# A helical minibinder against an Asteroidea AAC4-like protein

The target is AAC-rich mRNA clone AAC4 protein-like isoform X1 from Asteroidea, possibly a single domain of it.

Target sequence: MCALHMCEASGVFVTRTCSSLIGCISPVFLVTPARFQRHVTNINERGFIWTQFESFRHVTEMDLSESGQKIRSIPNAGGNSVDSEVLSFELMHRCFGAQLLKTEMEVVYYPEGGSITDYTCLMFGTRLGVSVTRAMKFKGEFELEDAEKLLQKKLSGVVNSSRNSLECWSKQILHIWATNHSVANQMARAYSRMPRDLTTNTVVLVTVVTTNADRAIIFG

Starting binder: SEERRKRNKRIIDSNTEMFFAIADWLEDMAERGGDKDDIAETAENLQAIRDLIDEYIAENGEGAEKYRKIKRRLDAALKRVEEILREAEQ

Predicted structure:
């Protein structure tokens, strides 16, 4: 048996989830809980948050929430990225109390055919869209140009899906899984070069995956 | 408490590479004339990390050279950024 613990230490927000049925998730945020909440709840407040993720249990022994199981069971509109979306939601749920509102295919758009979000949730009393992606490259080092292309594409997609959605979310989180800190650094550098109109109402959350076991699940 | 001290040590040890990378990023952003609000927020976050490390050093004293090296890097980045911002304000 375990319990969710949240603590603040000298302005560093550290969250930890512990369950006898799932691995412990121990993300580290470099902002206070109040500032993270501010970034998420305030209209036209952009943000870049750099965290890391490490599971302390075997991933095959993780017991997903009911909502996490729902996300996993639904046909994916794109490639084989379901586990990254499931673990994105579990992190938001266990660390910040996010409650799932709609899965990818439940969100209605007008016009159709543009960019879509991966799920919607309620967090801190605020309706949010969450778009999940993985920053990776099969060969060679992940360079600044790669990060710029990815961010440009994904931020544009966030703006597009928010404009076209018939749902009433306040803003989106763009959740980016990174294989290591070098990739996260390139994402941060690319973020600094993005035009304000692409970032103005989006919180970019970069989460570095620190173990090979977790990388295999999220990026595999 | 002792639980707090152990937690802080784990946070520092597990995230040293991230702290160095953020320090590098902050300096780069400031030197390129990046968004002042983003620079200030990142600097404030890095200051919080430095304070956590200072607290740990003060509580544990001996064998803290690893942590003093981390602190020196963060201090250097914060000082450099402060100088750049001050010069831009004239």
């Amino acid at each position: 048996m375990c319990a969710l613990h949240m603590c603040e230490a000298s302005g560093v927000f550290v969250t930890r989830t512990c369950s006898s049925l799932i691995g412990c998730i121990s993300p580290v945020f470099l902002v206070t809980p109040a500032r993270f909440q501010r970034h998420v709840t305030n209209i036209n407040e952009r943000g870049f948050i750099w965290t890391q993720f490490e599971s302390f249990r075997h991933v095959t022994e993780m017991d997903l929430s009911e909502s996490g199981q729902k996300i996993r069971s639904i046909p994916n509109a794109g490639g084989n990225s379901v586990d990254s979306e499931v673990l994105s939601f579990e992190l938001m749920h266990r660390c910040f109390g996010a409650q799932l509102l709609k899965t990818e295919m439940e969100v209605v758009y007008y016009p159709e055919g543009g960019s879509i979000t991966d799920y919607t949730c309620l967090m801190f009393g605020t309706r949010l869209g969450v778009s999940v992606t993985r920053a990776m490259k099969f060969k060679g080092e992940f360079e600044l140009e790669d990060a710029e292309k990815l961010l440009q594409k994904k931020l544009s997609g966030v703006v597009n899906s928010s404009r076209n959605s018939l749902e009433c979310w306040s803003k989106q989180i763009l959740h980016i899984w990174a294989t290591n800190h070098s990739v996260a650094n390139q994402m941060a550098r690319a973020y600094s070069r993005m035009p304000r109109d692409l970032t103005t109402n989006t919180v970019v959350l970069v989460t570095v995956v620190t173990t090979n076991a977790d990388r295999a699940i999220i990026f595999g | 408490s002792e639980e707090r001290r152990k937690r802080n040590k784990r946070i520092i040890d597990s995230n040293t590479e991230m702290f160095f990378a953020i320090a590098d990023w902050l300096e780069d952003m400031a030197e390129r004339g990046g968004d002042k609000d983003d620079i200030a927020e990142t600097a404030e976050n890095l200051q919080a990390i430095r304070d956590l490390i200072d607290e740990y050093i003060a509580e544990n004293g001996e064998g803290a050279e690893k942590y003093r090296k981390i602190k020196r890097r963060l201090d250097a980045a914060l000082k450099r950024v402060e100088e750049i911002l001050r010069e831009a304000e004239q």

Nothing here has been measured: all structures and effects on binding are computed.

## Polar contacts of helices 1 and 2

The first mutant carries E17D, and its predicted consequence is preserved binding. In helix 1 of the binder, Glu17 rests against the target's His181. Aspartate keeps the charge with less reach, but the mutant has no reliable pose, so the fate of that contact is unknown. The starting design remains the incumbent, the best design so far.

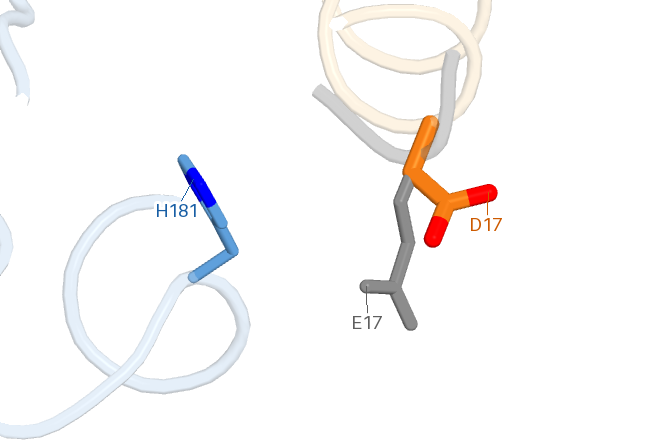
E17D beside the target's His181, with the old side chain gray, the new one orange and the target blue. Each close-up shows one of several predicted models, with close polar atoms joined by dashes; the text counts only contacts that most of the models share.

Modeled next are D38R and A48Y, both in helix 2, and together they appear to impair binding. Binder Asp38 forms a salt bridge with the target's Arg46, while Ala48 lies against the target's Gly11. An arginine could repel the former partner and a tyrosine could crowd the latter. The mutant cannot be placed with confidence, however, and neither swap is tested alone. Both are dropped.

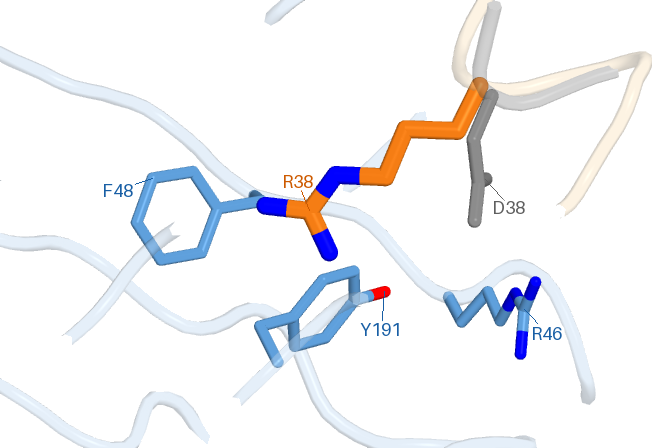
D38R, laid onto the earlier pose, with target Arg46, Phe48 and Tyr191.

Our model suggests that N45E does not appreciably affect recognition of the target. Asn45, in helix 2, contacts the target's Leu30 and hydrogen-bonds to its Arg35. Glutamate lies against Arg35 without forming a salt bridge, and as the pose shifts, both this position and binder Ile49 lose Leu30. Bringing an acid near an arginine is apparently not sufficient, and the incumbent stays.

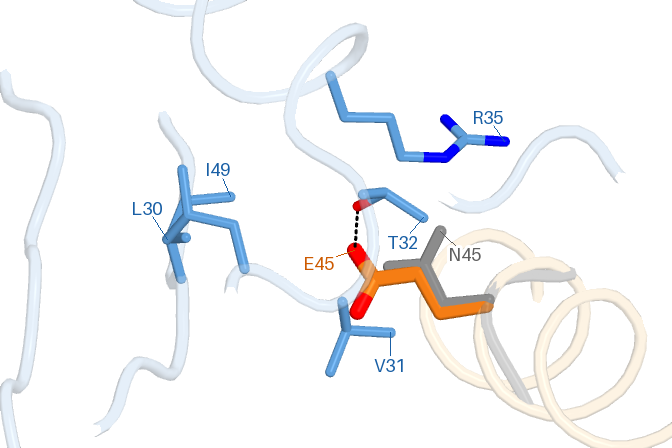
N45E with the target's Leu30, Val31, Thr32, Arg35 and Ile49.

## Nonpolar contacts and the ends of helix 1

For this binder, I22M with L52F is predicted to be binding-neutral. Ile22, in helix 1, packs against the target's Leu30 and Trp50, whereas methionine keeps only Trp50. In helix 2, phenylalanine retains the contact of Leu52 with target Ser10 and also reaches Val12. The gain and loss may offset each other, or both may matter little. The pair is not kept.

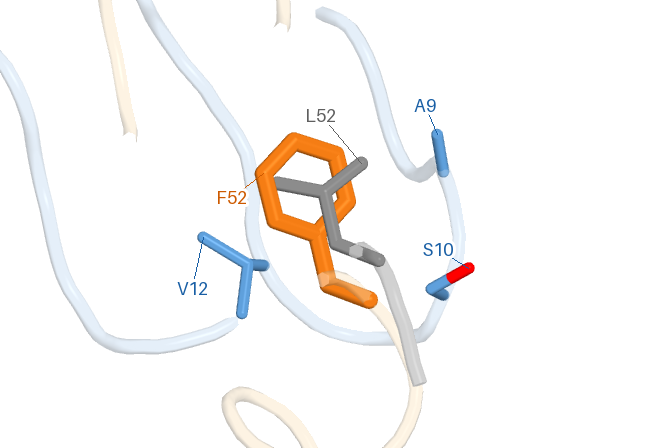
L52F with target Ala9, Ser10 and Val12.

As for I22M alone, the mutant is expected to bind much like the incumbent. Methionine now touches both Leu30 and Trp50, although binder Trp25 loses the target's Arg189 and binder Ile49 loses Leu30. Position 22 seems to accept either a branched or a flexible hydrophobic side chain, and isoleucine stays.

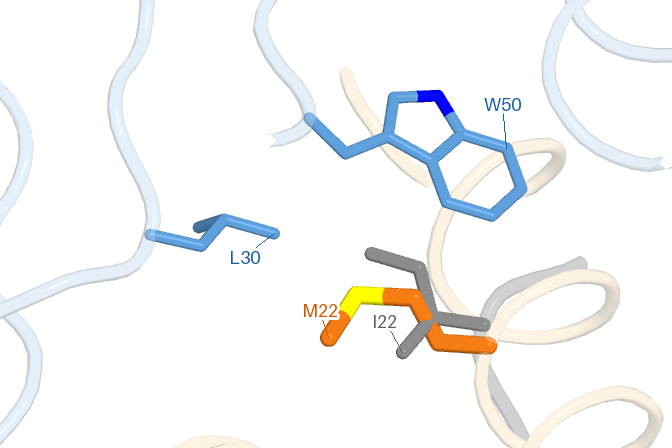
I22M beside the target's Leu30 and Trp50.

Relative to the incumbent, M29L does not alter the predicted association. Met29, late in helix 1, only grazes the target's Ser192, and leucine does the same. In this pose there is probably little contact to lose, and the swap is set aside.

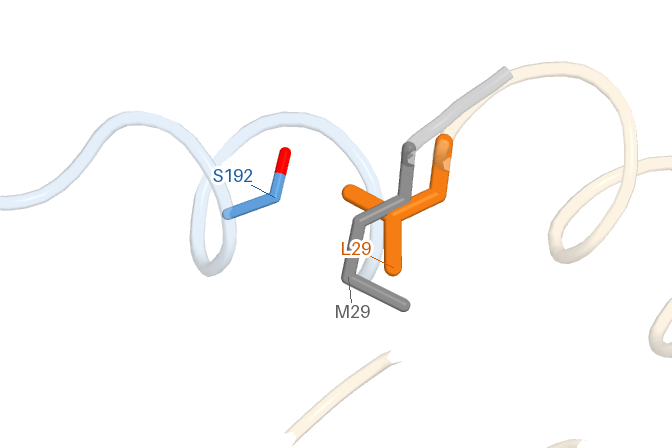
M29L next to target Ser192.

The computed consequence of N8E is essentially unchanged binding. Asn8, early in helix 1, has no persistent partner on the target. The mutant's pose is too uncertain to show whether glutamate finds one, and the starting design remains the incumbent.

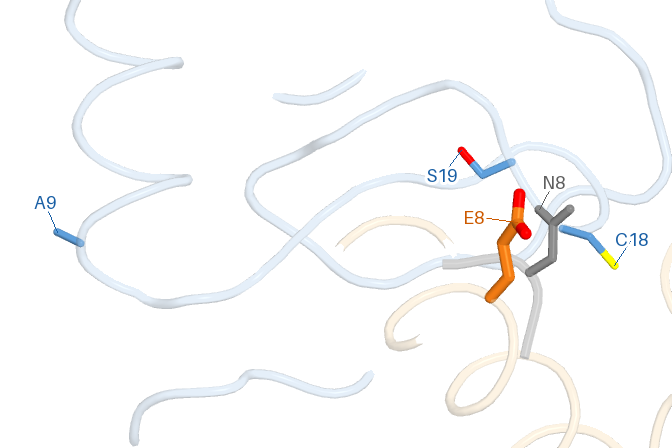
N8E with the target's Ala9, Cys18 and Ser19.

## Position 45 and helix 3

The next swap modeled is N45D, and it appears to enhance binding. Aspartate gives up the contact of Asn45 with the target's Leu30 but turns the hydrogen bond to Arg35 into a salt bridge. Binder Glu41 also gains a salt bridge, to target Arg38, while binder Trp25 and Ile49 lose their contacts with Arg189 and Leu30, respectively.

Aspartate is nearly the same shape as asparagine, so it plausibly puts a charge where the amide already fits. Glutamate, one carbon longer, makes no such bridge, which suggests that reach matters as well as charge. This mutant becomes the incumbent.

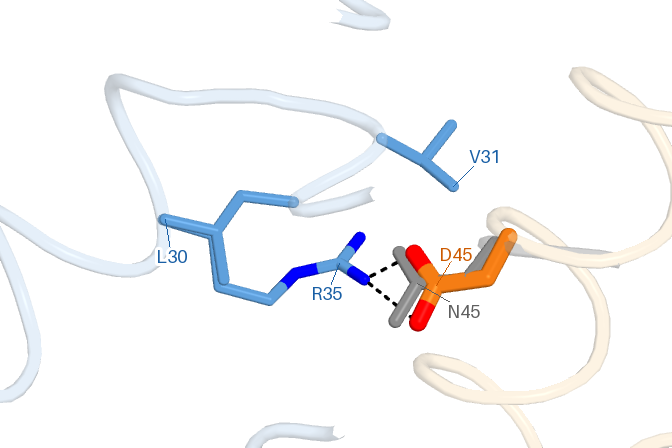
N45D with target Leu30, Val31 and Arg35.

Our model suggests that adding K69E and L78M greatly enhances recognition of the target. Both lie in helix 3, and neither position holds a steady target contact before or after the change. The pose nevertheless shifts: binder Trp25 regains the target's Arg189, Arg32 packs against Arg193, and Asp45 hydrogen-bonds to Thr32.

The effect is presumably indirect. K69E makes the binder more negative, which may suit an arginine-rich site, and L78M may adjust how the helices pack together, but their contributions cannot be separated. Both join N45D in the new incumbent.

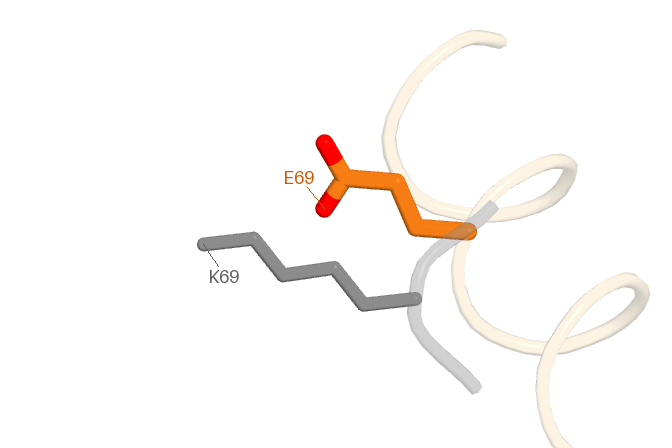
K69E, with no target residue near enough to be drawn.

## Helix 1 along the target's Trp50 and Ser192

For this incumbent, M29L with L85K is predicted to hinder binding severely. Binder Met29 now packs against the target's Ser192, which leucine only brushes. Position 85, in helix 3, has no lasting target contact as leucine or lysine. Binder Trp25 and Arg32 lose their packing against Arg189 and Arg193, and binder Glu41 comes near the like-charged Glu45 of the target. This mutant alone cannot show which swap is responsible, and it is discarded.

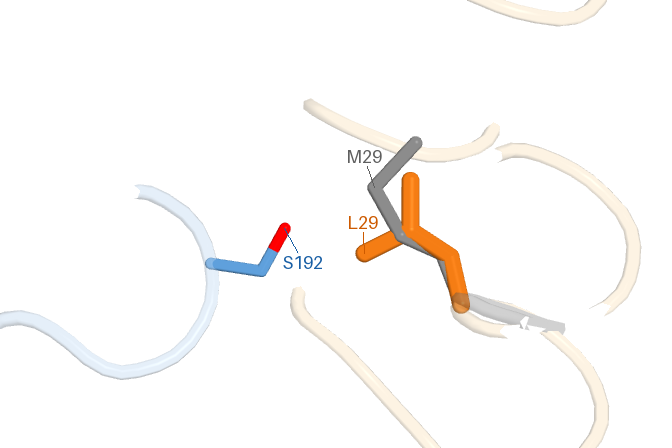
M29L, from the mutant also carrying L85K, with target Ser192.

As for N15G with W25F, the mutant is expected to bind more loosely. Binder Asn15 contacts the target's Phe29 and hydrogen-bonds to Gln52, whereas glycine, which also tends to destabilize helices, scarcely reaches Gln52. Binder Trp25 sits among target Phe48, Trp50, Ala188, Arg189 and Tyr191 and hydrogen-bonds to the Ala188 backbone. Phenylalanine, smaller and without the indole NH, loses that bond along with Phe48 and Tyr191.

In the shifted pose, binder Asp28 gains a salt bridge to Arg189, but the binder's Arg32 loses Arg193 and its Asp45 loses Thr32. Either swap could contribute to the decline, and neither is kept.

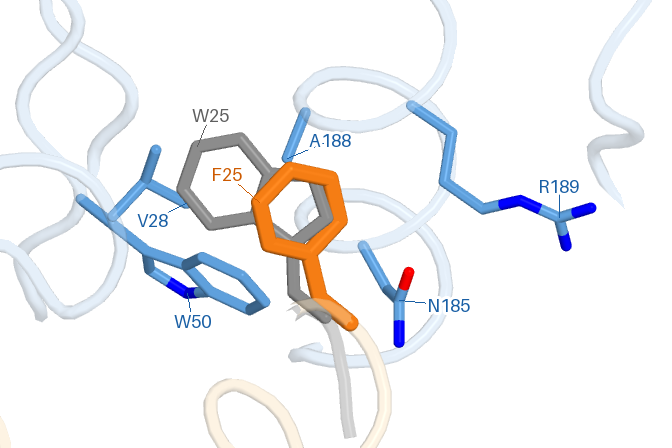
W25F, with the old binder laid onto the new pose, beside target Val28, Trp50, Asn185, Ala188 and Arg189.

Relative to the incumbent, W25E with D45A greatly weakens the predicted association. Glutamate puts a charge in place of the large ring that fills a partly aromatic site. Alanine removes the carboxylate through which binder Asp45, resting on target Val31, engages Thr32 and Arg35. Both losses are plausible causes, but no dependable pose emerges and their shares are unknown. The incumbent stands.

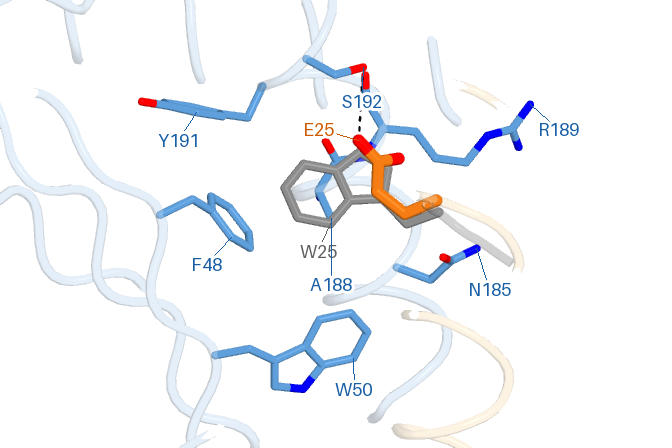
W25E with the target's Phe48, Trp50, Asn185, Ala188, Arg189, Tyr191 and Ser192.

The predicted consequence of M29L alone on this incumbent is greatly weakened binding. Leucine again falls short of packing on target Ser192. The pose shifts, binder Glu41 loses its salt bridge to Arg35 and approaches the target's Glu45, and binder Asp45 loses Thr32. The salt bridge from binder Asp28 to Arg189 reappears, evidently without compensating.

The same swap is neutral in the starting design, where Met29 hardly touches the target. The reach of methionine therefore seems to matter once the pose brings it against Ser192. Met29 is retained.

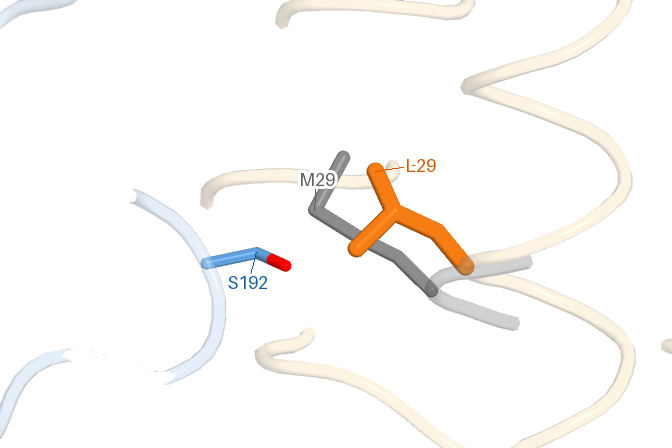
M29L as a single swap, beside target Ser192.

## The margins of the interface

Modeled next is A40I, in helix 2, and it appears to leave binding unaffected. Although the pose shifts, neither alanine nor isoleucine makes a stable target contact, so the extra hydrophobic bulk seems to go unused. The swap is not adopted.

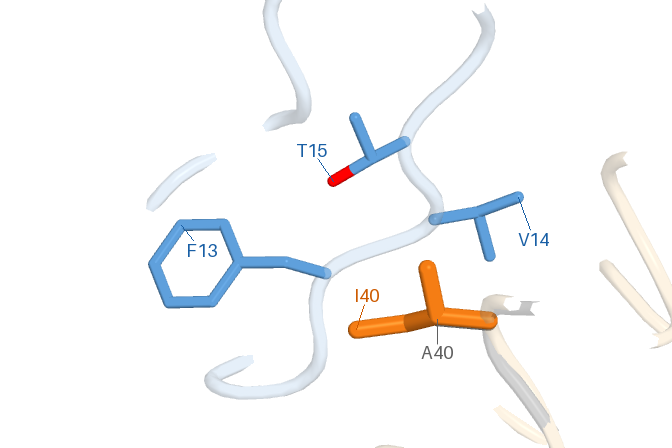
A40I, with the old binder laid onto the new pose, and target Phe13, Val14 and Thr15.

Our model suggests that L85K alone has little effect on recognition of the target. Like leucine, lysine at this helix 3 position has no steady target partner, and elsewhere binder Ala48 gains a contact with target Gly11. Together with the preceding M29L mutant, this points to M29L as the source of the large predicted loss when the two are combined. The incumbent is unchanged.

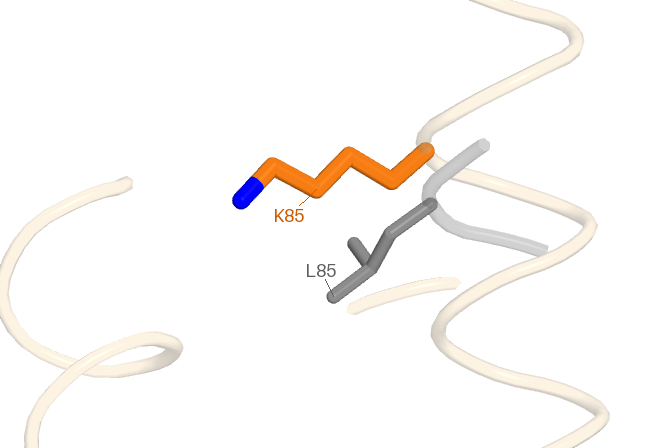
L85K, with no target residue close enough to be shown.

## The interface as a whole

The best design carries N45D, K69E and L78M. It is predicted to bind far better than the starting design, and its interface is modeled with confidence.

Final binder: SEERRKRNKRIIDSNTEMFFAIADWLEDMAERGGDKDDIAETAEDLQAIRDLIDEYIAENGEGAEKYREIKRRLDAAMKRVEEILREAEQ

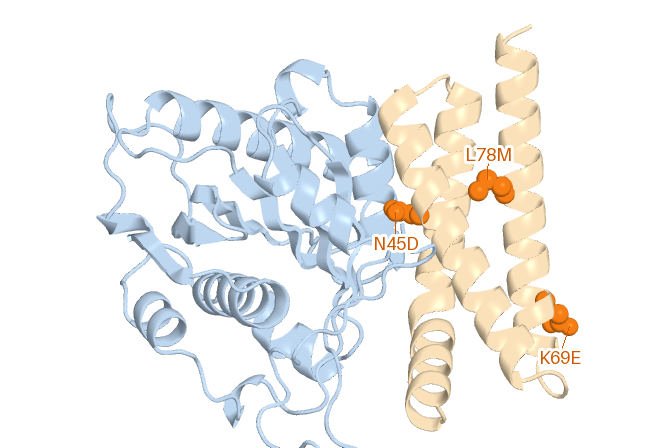
The final complex, with the target pale blue, the binder pale orange and the side chains that differ from the start as orange spheres.

The predictions favor a binder whose first helix covers the target's Phe29 and Trp50 with nonpolar side chains, here Ile11, Met18, Phe19, Ala21 and Ile22, with methionine tolerated at 22 in the starting design. They favor tryptophan at binder position 25 and asparagine at 15, each combining packing with a hydrogen bond, although both are replaced only in double mutants. In the final pose, position 29 calls for methionine against target Ser192.

The target's arginines are best met by acids: binder Asp35 pairs with Arg46 and Arg196, Asp38 with Arg46, and Glu41 and Asp45 with Arg35. At position 45, short aspartate is preferred to asparagine or glutamate. Glu69 and Met78 are favored as a pair, despite lying outside the interface.

The predictions argue against leucine at 29 in this pose, and against the combinations that shrink positions 15 and 25, strip Trp25 and Asp45, or place arginine at 38 with tyrosine at 48. The swaps tried at binder positions 8, 17, 40, 52 and 85 offer no predicted gain.